Researcher: The target is the GAF domain of the Pseudomonas aeruginosa cyclic di-GMP phosphodiesterase PA2567: DEVFEEILAAATSYFQTPIALISILDHQRQWFRASIGLDIRQTPRRDSFCAYAILGKGVFEVADATLDPRFRDNPYVQGEPRIRFYAGAPLATAEGLNLGSLCVIDREPRGPLAERDVAMLEHFARLVMA

The starting antibody Fv, with heavy (HC) and light (LC) chains each numbered sequentially: VH: QVQLQESGPGLVKPSETLSLTCTVSGFSDSNSWSHWVRQAPGKGLEWLGVIDDSGNTRYNTPFTSRLTISVDTSKNQFSLKLSSVTAADTAVYYCARSEYGAFVHWGQGTLVTVSS VL: EIVLTQSPDFQSVTPKEKVTITCRASQSVFYMLHWYQQKPDQSPKLLIKHASTLESGIPSRFSGSGSGTDFTLTINSLEAEDAATYYCQQGFLRRRTFGQGTKLEIK

Here is the predicted structure of the unmutated complex.
């Protein structure tokens, strides 16, 4: 609730991104448990970046979504909010199951996150799960 | 074409509850959230709160103990209740719909006077 | 809470002049800053969304610029009908806020 929004505000400030989300996936949908900078409650799962972020244990990054075959035709890349940069840390349970991601999003492309910044995004994700 | 219309009593006694309804007509996008905004006579705009499609709310801090916003999707309506009113709550009350954070659609506004 | 401070509070202007109104945010709102016009006894009307995007149906003499904490609304050649009060509003946090308003009057 308010705690999640505070974590997201800290993430937007640290990464200087206009958008930060706590995304939860189910079989058919991506649901935003909390959001800053984006007034959308849910999307189809097939339109999510988060569905890719949960496939591994590390931070999933897309430097420029318009250049990525997985995302260049995505409605949120071609239309509002016109996503370019995405970085998402998996939200893992104690059993190691990835429920979704904590992500930061920008409308401008970015190079890869530095190791320190990857660690910070993972730290925010652990705070969400606590 | 979205249209909003506020309705409810224009006069409320001190200590009672102010209750307003906003009726939404025309095409409505699921990416739109519903807001209440008020404006005391001669003063600026004051955001009161928001409700999304799922009924999740956020209220402006001074109003958290007195304000309730609710939605009835079957009637395309959302409502405001403000309890324990005083003369300071006299204002024009607007309902509004936002798209990506901007208030694109506004009702005409309704004056509510709190007077004993 | 994000506080938006507009400048000036009031300005008396001559038709055809260029008018500039500023809005300063207490913290970054990135591009999530919107501008409204309100004429007496009317509802506010959206002019500019997301800092610089002109809303459909708004005259091209209106423009917006800025990002982060400092934003500007410009009326390039003022018309008499532009006498109104102007507000900025941030949509970055779910808890929205408005600036205090800027009233423009025609000399």
């Amino acid at each position: 609730d308010e705690v999640f929004e505070e974590i997201l505000a800290a993430a937007t400030s640290y990464f200087q991104t206009p958008i930060a989300l706590i995304s939860i996936l189910d079989h058919q949908r991506q649901w935003f448990r909390a959001s800053i900078g984006l007034d959308i409650r849910q999307t189809p799962r097939r339109d999510s970046f988060c569905a890719y972020a949960i496939l591994g244990k590390g931070v999933f990054e897309v430097a420029d979504a318009t250049l990525d075959p997985r995302f260049r035709d995505n409605p949120y890349v071609q239309g509002e909010p016109r996503i370019r940069f995405y970085a998402g840390a998996p939200l893992a349970t104690a059993e190691g199951l990835n429920l979704g991601s904590l992500c930061v999003i920008d409308r401008e492309p970015r190079g890869p996150l530095a190791e320190r910044d990857v660690a910070m995004l993972e730290h925010f994700a652990r705070l969400v799960m606590a | 074409q979205v249209q909003l219309q506020e309705s409810g009593p224009g006069l409320v006694k001190p200590s009672e509850t102010l209750s307003l309804t906003c009726t939404v007509s025309g095409f409505s996008d699921s990416n739109s959230w519903s807001h209440w905004v008020r404006q005391a006579p001669g003063k600026g705009l004051e955001w009161l709160g928001v409700i999304d499609d799922s009924g999740n709310t956020r209220y402006n801090t001074p109003f958290t103990s007195r304000l309730t916003i609710s939605v009835d999707t079957s009637k395309n309506q959302f409502s405001l209740k403000l309890s324990s009113v005083t003369a300071a709550d006299t204002a024009v009350y607007y309902c509004a719909r936002s798209e990506y954070g901007a208030f694109v659609h506004w009702g005409q506004g309704t004056l509510v006077t709190v007077s004993s | 809470e994000i506080v938006l401070t507009q400048s000036p509070d009031f300005q008396s202007v001559t038709p055809k002049e260029k008018v500039t109104i500023t809005c300063r945010a207490s913290q970054s709102v990135f591009y999530m800053l919107h501008w409204y016009q309100q004429k007496p006894d009317q509802s506010p009307k959206l002019l500019i969304k997301h800092a610089s995007t002109l809303e459909s149906g708004i005259p091209s003499r209106f423009s917006g610029s800025g990002s982060g904490t400092d934003f500007t609304l410009t009326i390039n050649s003022l018309e008499a009908e532009d006498a109104a009060t102007y507000y900025c509003q941030q949509g970055f946090l779910r808890r929205r806020t408005f600036g205090q308003g800027t009233k423009l009057e025609i000399k």

Modeller: All structures and binding outcomes here are computed predictions, not measurements.

Researcher: What does HC S54D + LC F30A do?

Modeller: Predicted affinity is far lower, so the start remains the parent. In CDR-L1, LC F30 covers target Q16, T17 and P18, whereas alanine reaches only P18. HC D54, in CDR-H2, finds no steady partner, and HC D52 loses its salt bridge to target R41. Either replacement could be responsible.

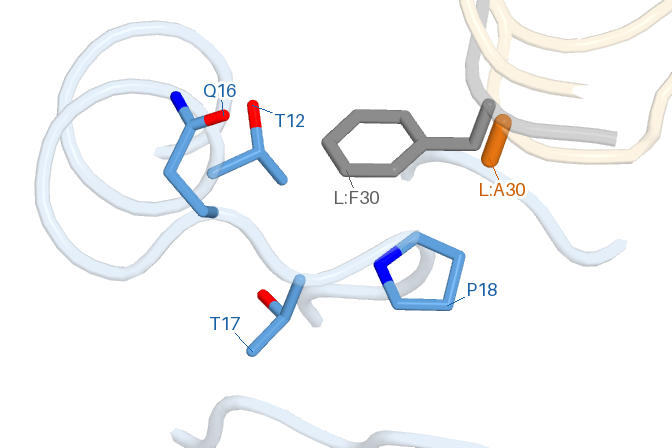
LC F30A beside target Q16, T17 and P18, with the old side chain gray, the new orange and target residues blue. Only one of the repeated predictions is pictured each time, with dashes for its possible hydrogen bonds; the discussion ignores those that don't recur across predictions.

Researcher: And HC S54E + HC Y100W?

Modeller: This candidate is predicted to improve binding and becomes the parent. Where serine grazed target R41, glutamate rests against it and pairs with target R29. In CDR-H3, tryptophan keeps tyrosine's contacts with target L38, I40 and E80 and adds Y76 and P81. Greater reach plausibly helps at both sites.

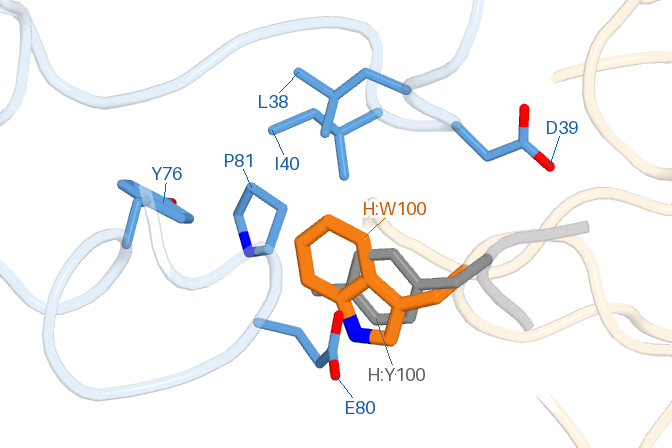
HC Y100W among target L38, I40, Y76, E80 and P81.

Researcher: What about HC E54G + HC W100Y?

Modeller: It is predicted to be deleterious, and the parent stays. Glycine gives up the salt bridge to target R29, while the smaller ring no longer reaches target Y76 and P81.

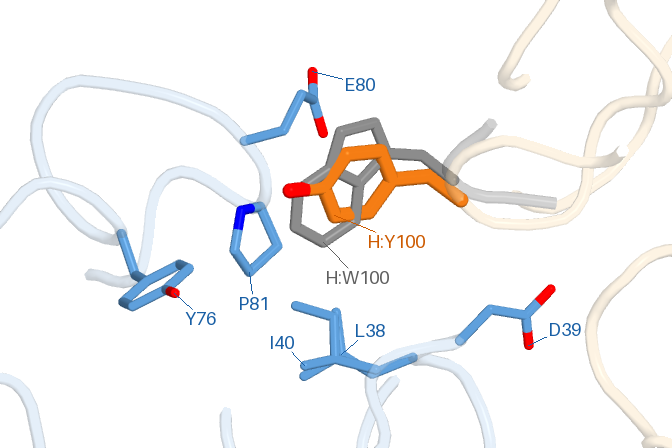
HC W100Y among target L38, I40, Y76, E80 and P81.

Researcher: HC G101N + LC R94I?

Modeller: Predicted affinity is lower, so neither is adopted. HC N101 keeps glycine's backbone hydrogen bond to target D39. In CDR-L3, isoleucine removes a positive charge near target R41 but only brushes target E5 and S35, perhaps a poor match for these polar surroundings.

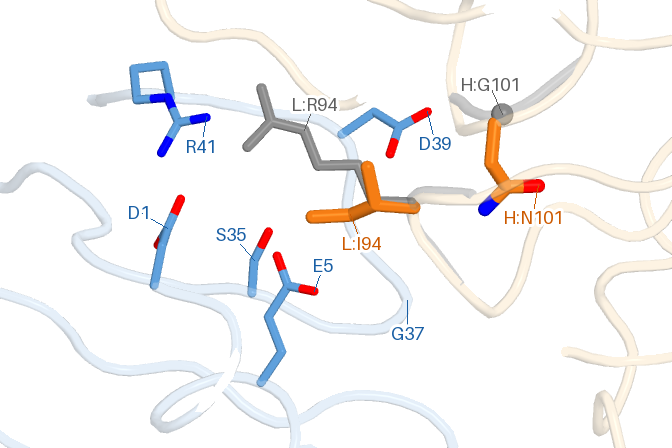
LC R94I and HC G101N near target E5, S35, D39 and R41.

Researcher: How does HC N56Q + HC S98H fare?

Modeller: It is predicted to be neutral, leaving the parent in place. Both original residues were peripheral. Glutamine in CDR-H2 now hydrogen-bonds to target D1 and histidine in CDR-H3 meets target D39, but HC G101 loses its bond to that aspartate, possibly cancelling the gains.

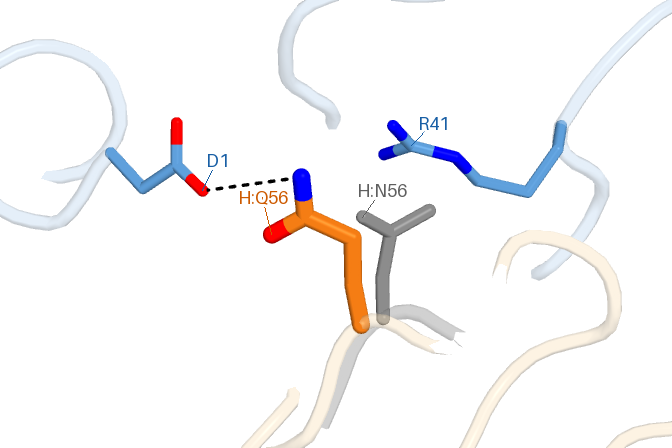
HC N56Q near target D1 and R41.

Researcher: And HC W33N + HC D53E?

Modeller: Predicted affinity is about the same, so the parent stands. In CDR-H1, asparagine trades tryptophan's packing against target D39 and I40 for a hydrogen bond to the D39 backbone. Neither acid at HC 53 engages steadily, and HC E54 loses its bridge to target R29.

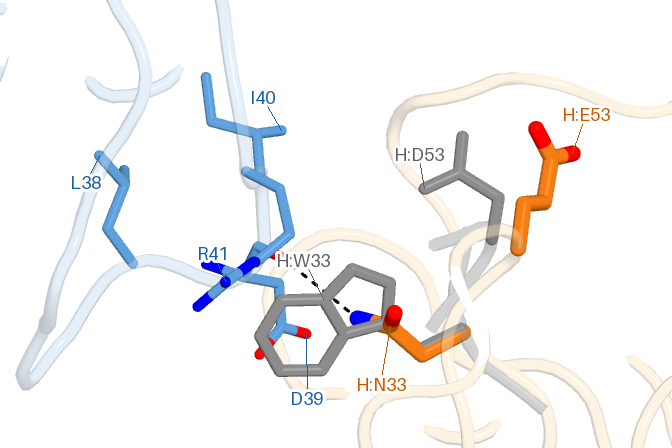
HC W33N and HC D53E near target D39, I40 and R41.

Researcher: What happens with HC N31Y + LC R96Y?

Modeller: It is predicted to impair binding severely and is dropped. In the parent, HC N31 in CDR-H1 skims target D39 and I40, while LC R96 in CDR-L3 forms a salt bridge with that aspartate. Losing the charge may matter, but the candidate cannot be placed reliably enough to read its contacts.

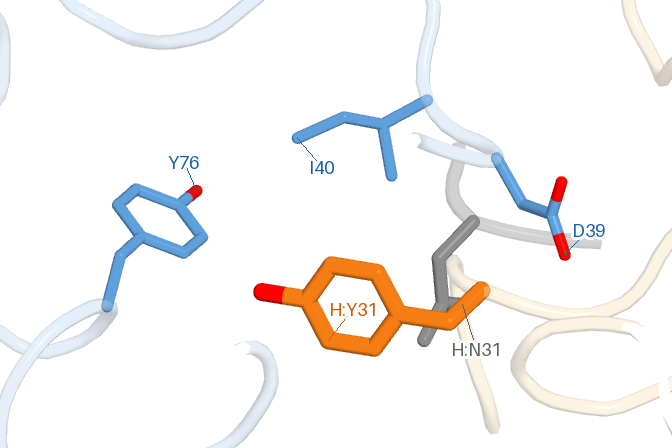
HC N31Y with target D39, I40 and Y76.

Researcher: HC D53P + HC E54A?

Modeller: Predicted affinity is lower, and the parent is kept. Alanine loses the bridge to target R29 and most contact with target R41. Proline, like the aspartate before it, has no steady partner, though it might constrain CDR-H2. New polar contacts elsewhere apparently do not compensate.

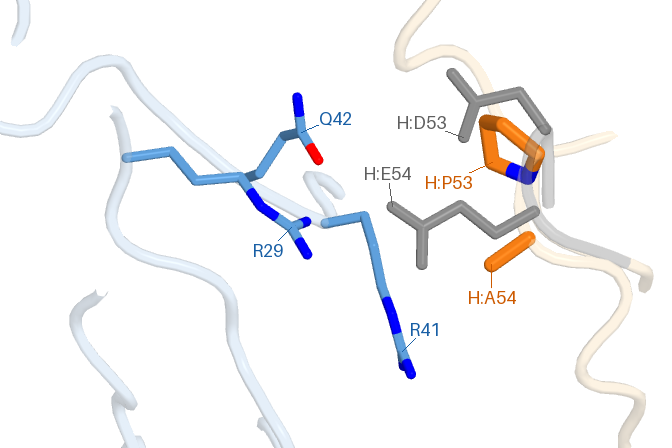
HC E54A and HC D53P near target R29, R41 and Q42.

Researcher: What about HC G101N + LC R94K?

Modeller: This is predicted to be slightly beneficial and becomes the parent. HC N101 retains the backbone bond to target D39. Where arginine sat near the like-charged target R41, lysine forms a salt bridge with target E5. The earlier isoleucine candidate differs only at LC 94, so lysine is preferred there, probably for that pairing.

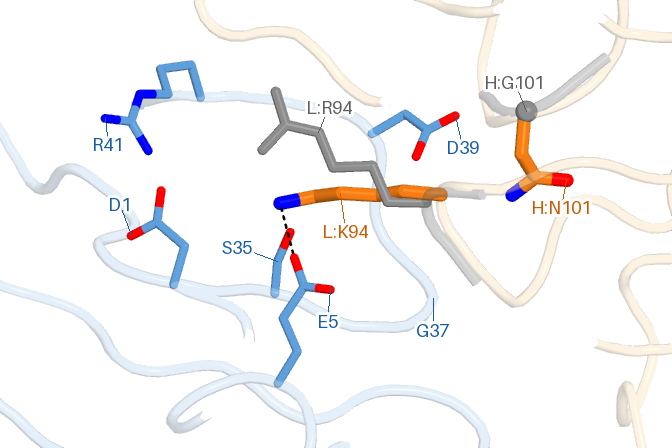
LC R94K and HC G101N near target E5, D39 and R41.

Researcher: And HC N31R + LC R96N?

Modeller: Predicted affinity is much lower, so the parent holds. Arginine turns a marginal contact into one that presses positive charge against target R41. Asparagine abandons the bridge to target D39, and LC F92 loses its backbone bond to target G37. Both charge changes look unfavorable, but their effects cannot be separated.

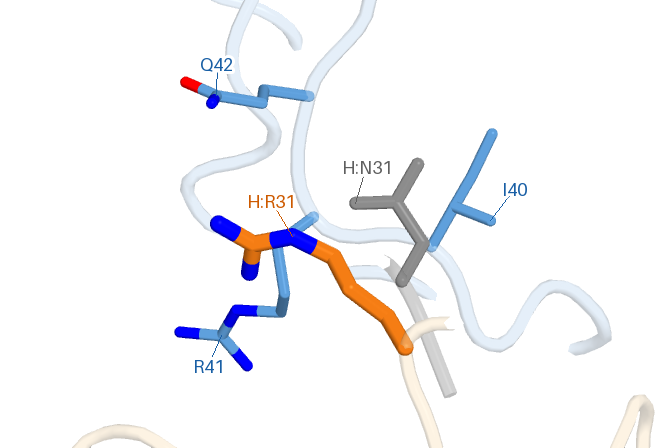
HC N31R beside target I40, R41 and Q42.

Researcher: HC W33I + LC Y31Q?

Modeller: The pair is predicted to be strongly deleterious and is set aside. Isoleucine still touches target D39, but glutamine in CDR-L1 largely forfeits tyrosine's packing against target P18 and R107. The bridges from LC K94 and LC R95 to target E5 and E2 also disappear. Since HC 33 tolerated asparagine, the lost tyrosine seems the likelier cause.

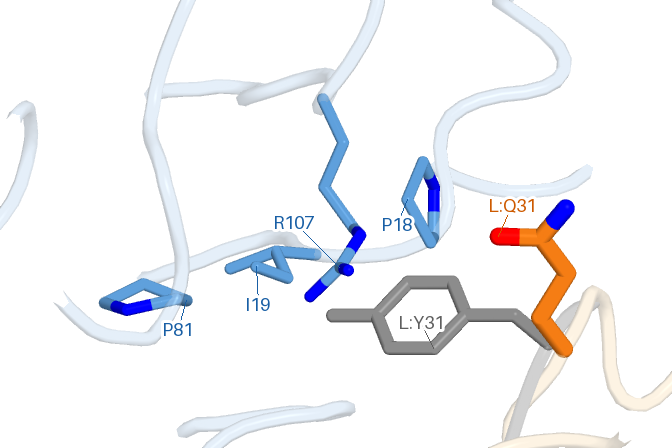
LC Y31Q near target P18 and R107.

Researcher: How about HC R58K + LC M32L?

Modeller: Predicted affinity is slightly higher, making this the parent. In CDR-H2, lysine pairs with both E2 and E5 on a target helix, where arginine reached only E5. Leucine in CDR-L1 keeps target G37 but releases P18, and HC N101 gains hydrogen bonds to the target backbone at G37 and D39. Either gain could contribute.

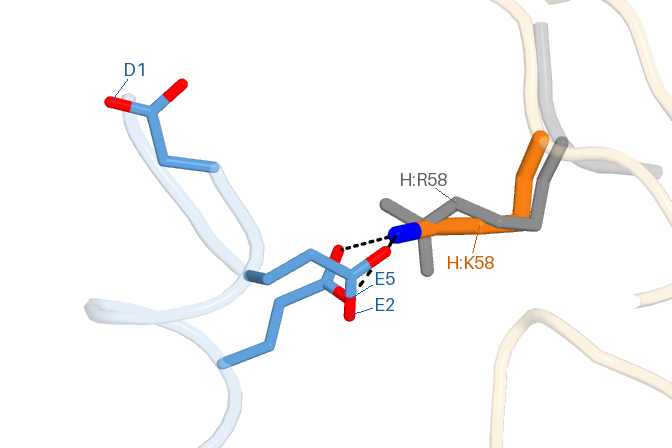
HC R58K beside target D1, E2 and E5.

Researcher: And LC Y31W + LC L32Y?

Modeller: It is predicted to impair binding greatly, so the parent stays. Local contacts do not explain this: tryptophan retains target P18 and R107, while tyrosine adds target P18 and a bond to the G37 backbone. The bulk may shift the binder, since HC D52 and HC E54 lose their salt bridges and HC W100 loses target Y76.

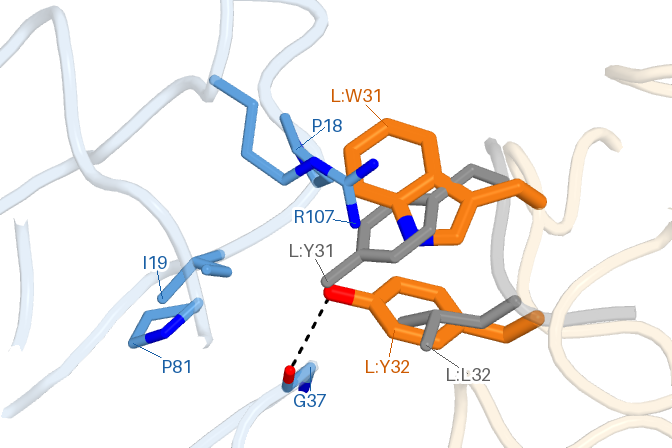
LC Y31W and LC L32Y near target P18, G37 and R107.

Researcher: What does HC W33Y + HC K58Y do?

Modeller: It is predicted to be neutral and is not carried forward. HC Y33 preserves tryptophan's contacts and adds a hydrogen bond to the target I40 backbone. HC Y58 leans on target E5 without lysine's salt bridges. Bridges from HC D52, HC E54 and LC K94 also vanish, so the contacts do not readily explain the tie.

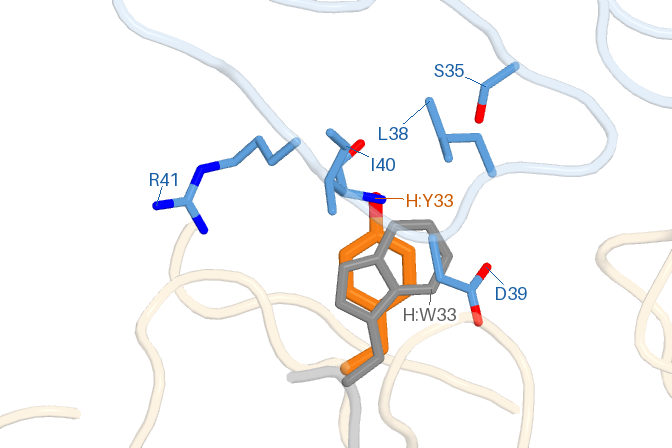
HC W33Y beside target D39, I40 and R41.

Researcher: HC N101K + LC F30T?

Modeller: Predicted affinity is far lower, and the parent remains. The replacements remove the amide that bonds to target G37 and D39 and the ring covering target Q16 to P18. Either loss could matter, but no dependable binding arrangement emerges to show new contacts.

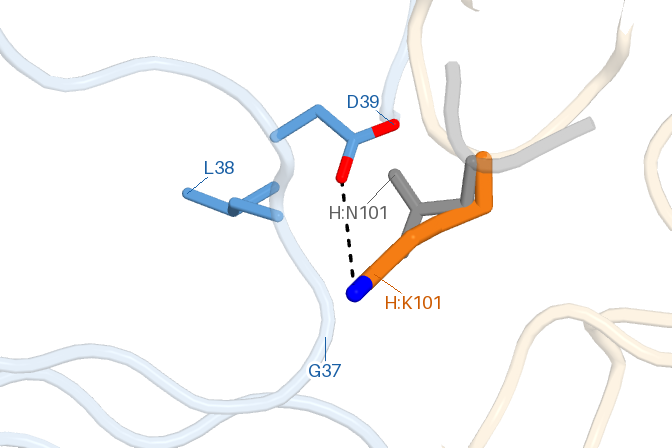
HC N101K with target G37, L38 and D39.

Researcher: Which design is best overall?

Modeller: It carries HC S54E + HC R58K + HC Y100W + HC G101N + LC M32L + LC R94K, with a confidently modelled interface and far higher predicted affinity than the start: VH: QVQLQESGPGLVKPSETLSLTCTVSGFSDSNSWSHWVRQAPGKGLEWLGVIDDEGNTKYNTPFTSRLTISVDTSKNQFSLKLSSVTAADTAVYYCARSEWNAFVHWGQGTLVTVSS VL: EIVLTQSPDFQSVTPKEKVTITCRASQSVFYLLHWYQQKPDQSPKLLIKHASTLESGIPSRFSGSGSGTDFTLTINSLEAEDAATYYCQQGFLKRRTFGQGTKLEIK

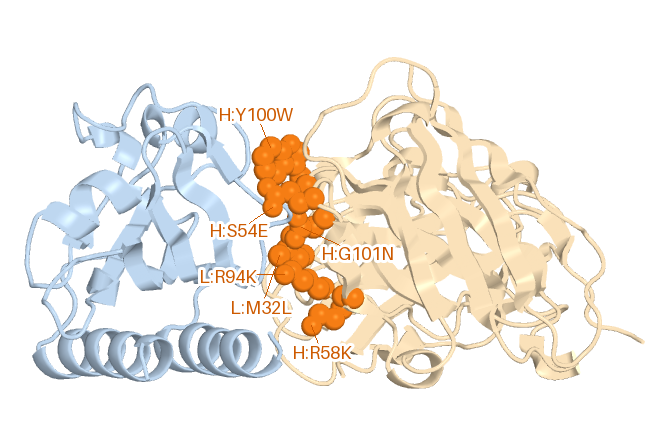
The final complex, with the target pale blue, the binder pale orange and replaced side chains as orange spheres.

Researcher: What does this target want from a binder?

Modeller: The predictions favor aromatic cover for its loops: HC W100 over target L38, I40 and P81, with LC F30, LC Y31 and LC F92 around target P18. They also favor complementary polar groups, notably LC R96 at target D39, with HC N101 bonding to the nearby backbone. HC D52 and HC E54 face target R41 and R29, while HC K58, LC K94 and LC R95 meet target E2 and E5, though several of these bridges appear expendable. HC 33 tolerates tryptophan, tyrosine or asparagine.

They disfavor shrinking LC F30 or LC Y31, enlarging LC 31 and 32 together, neutralizing LC R96, isoleucine at LC 94, and arginine at HC 31. Because replacements come in pairs, most single-position preferences remain inferences.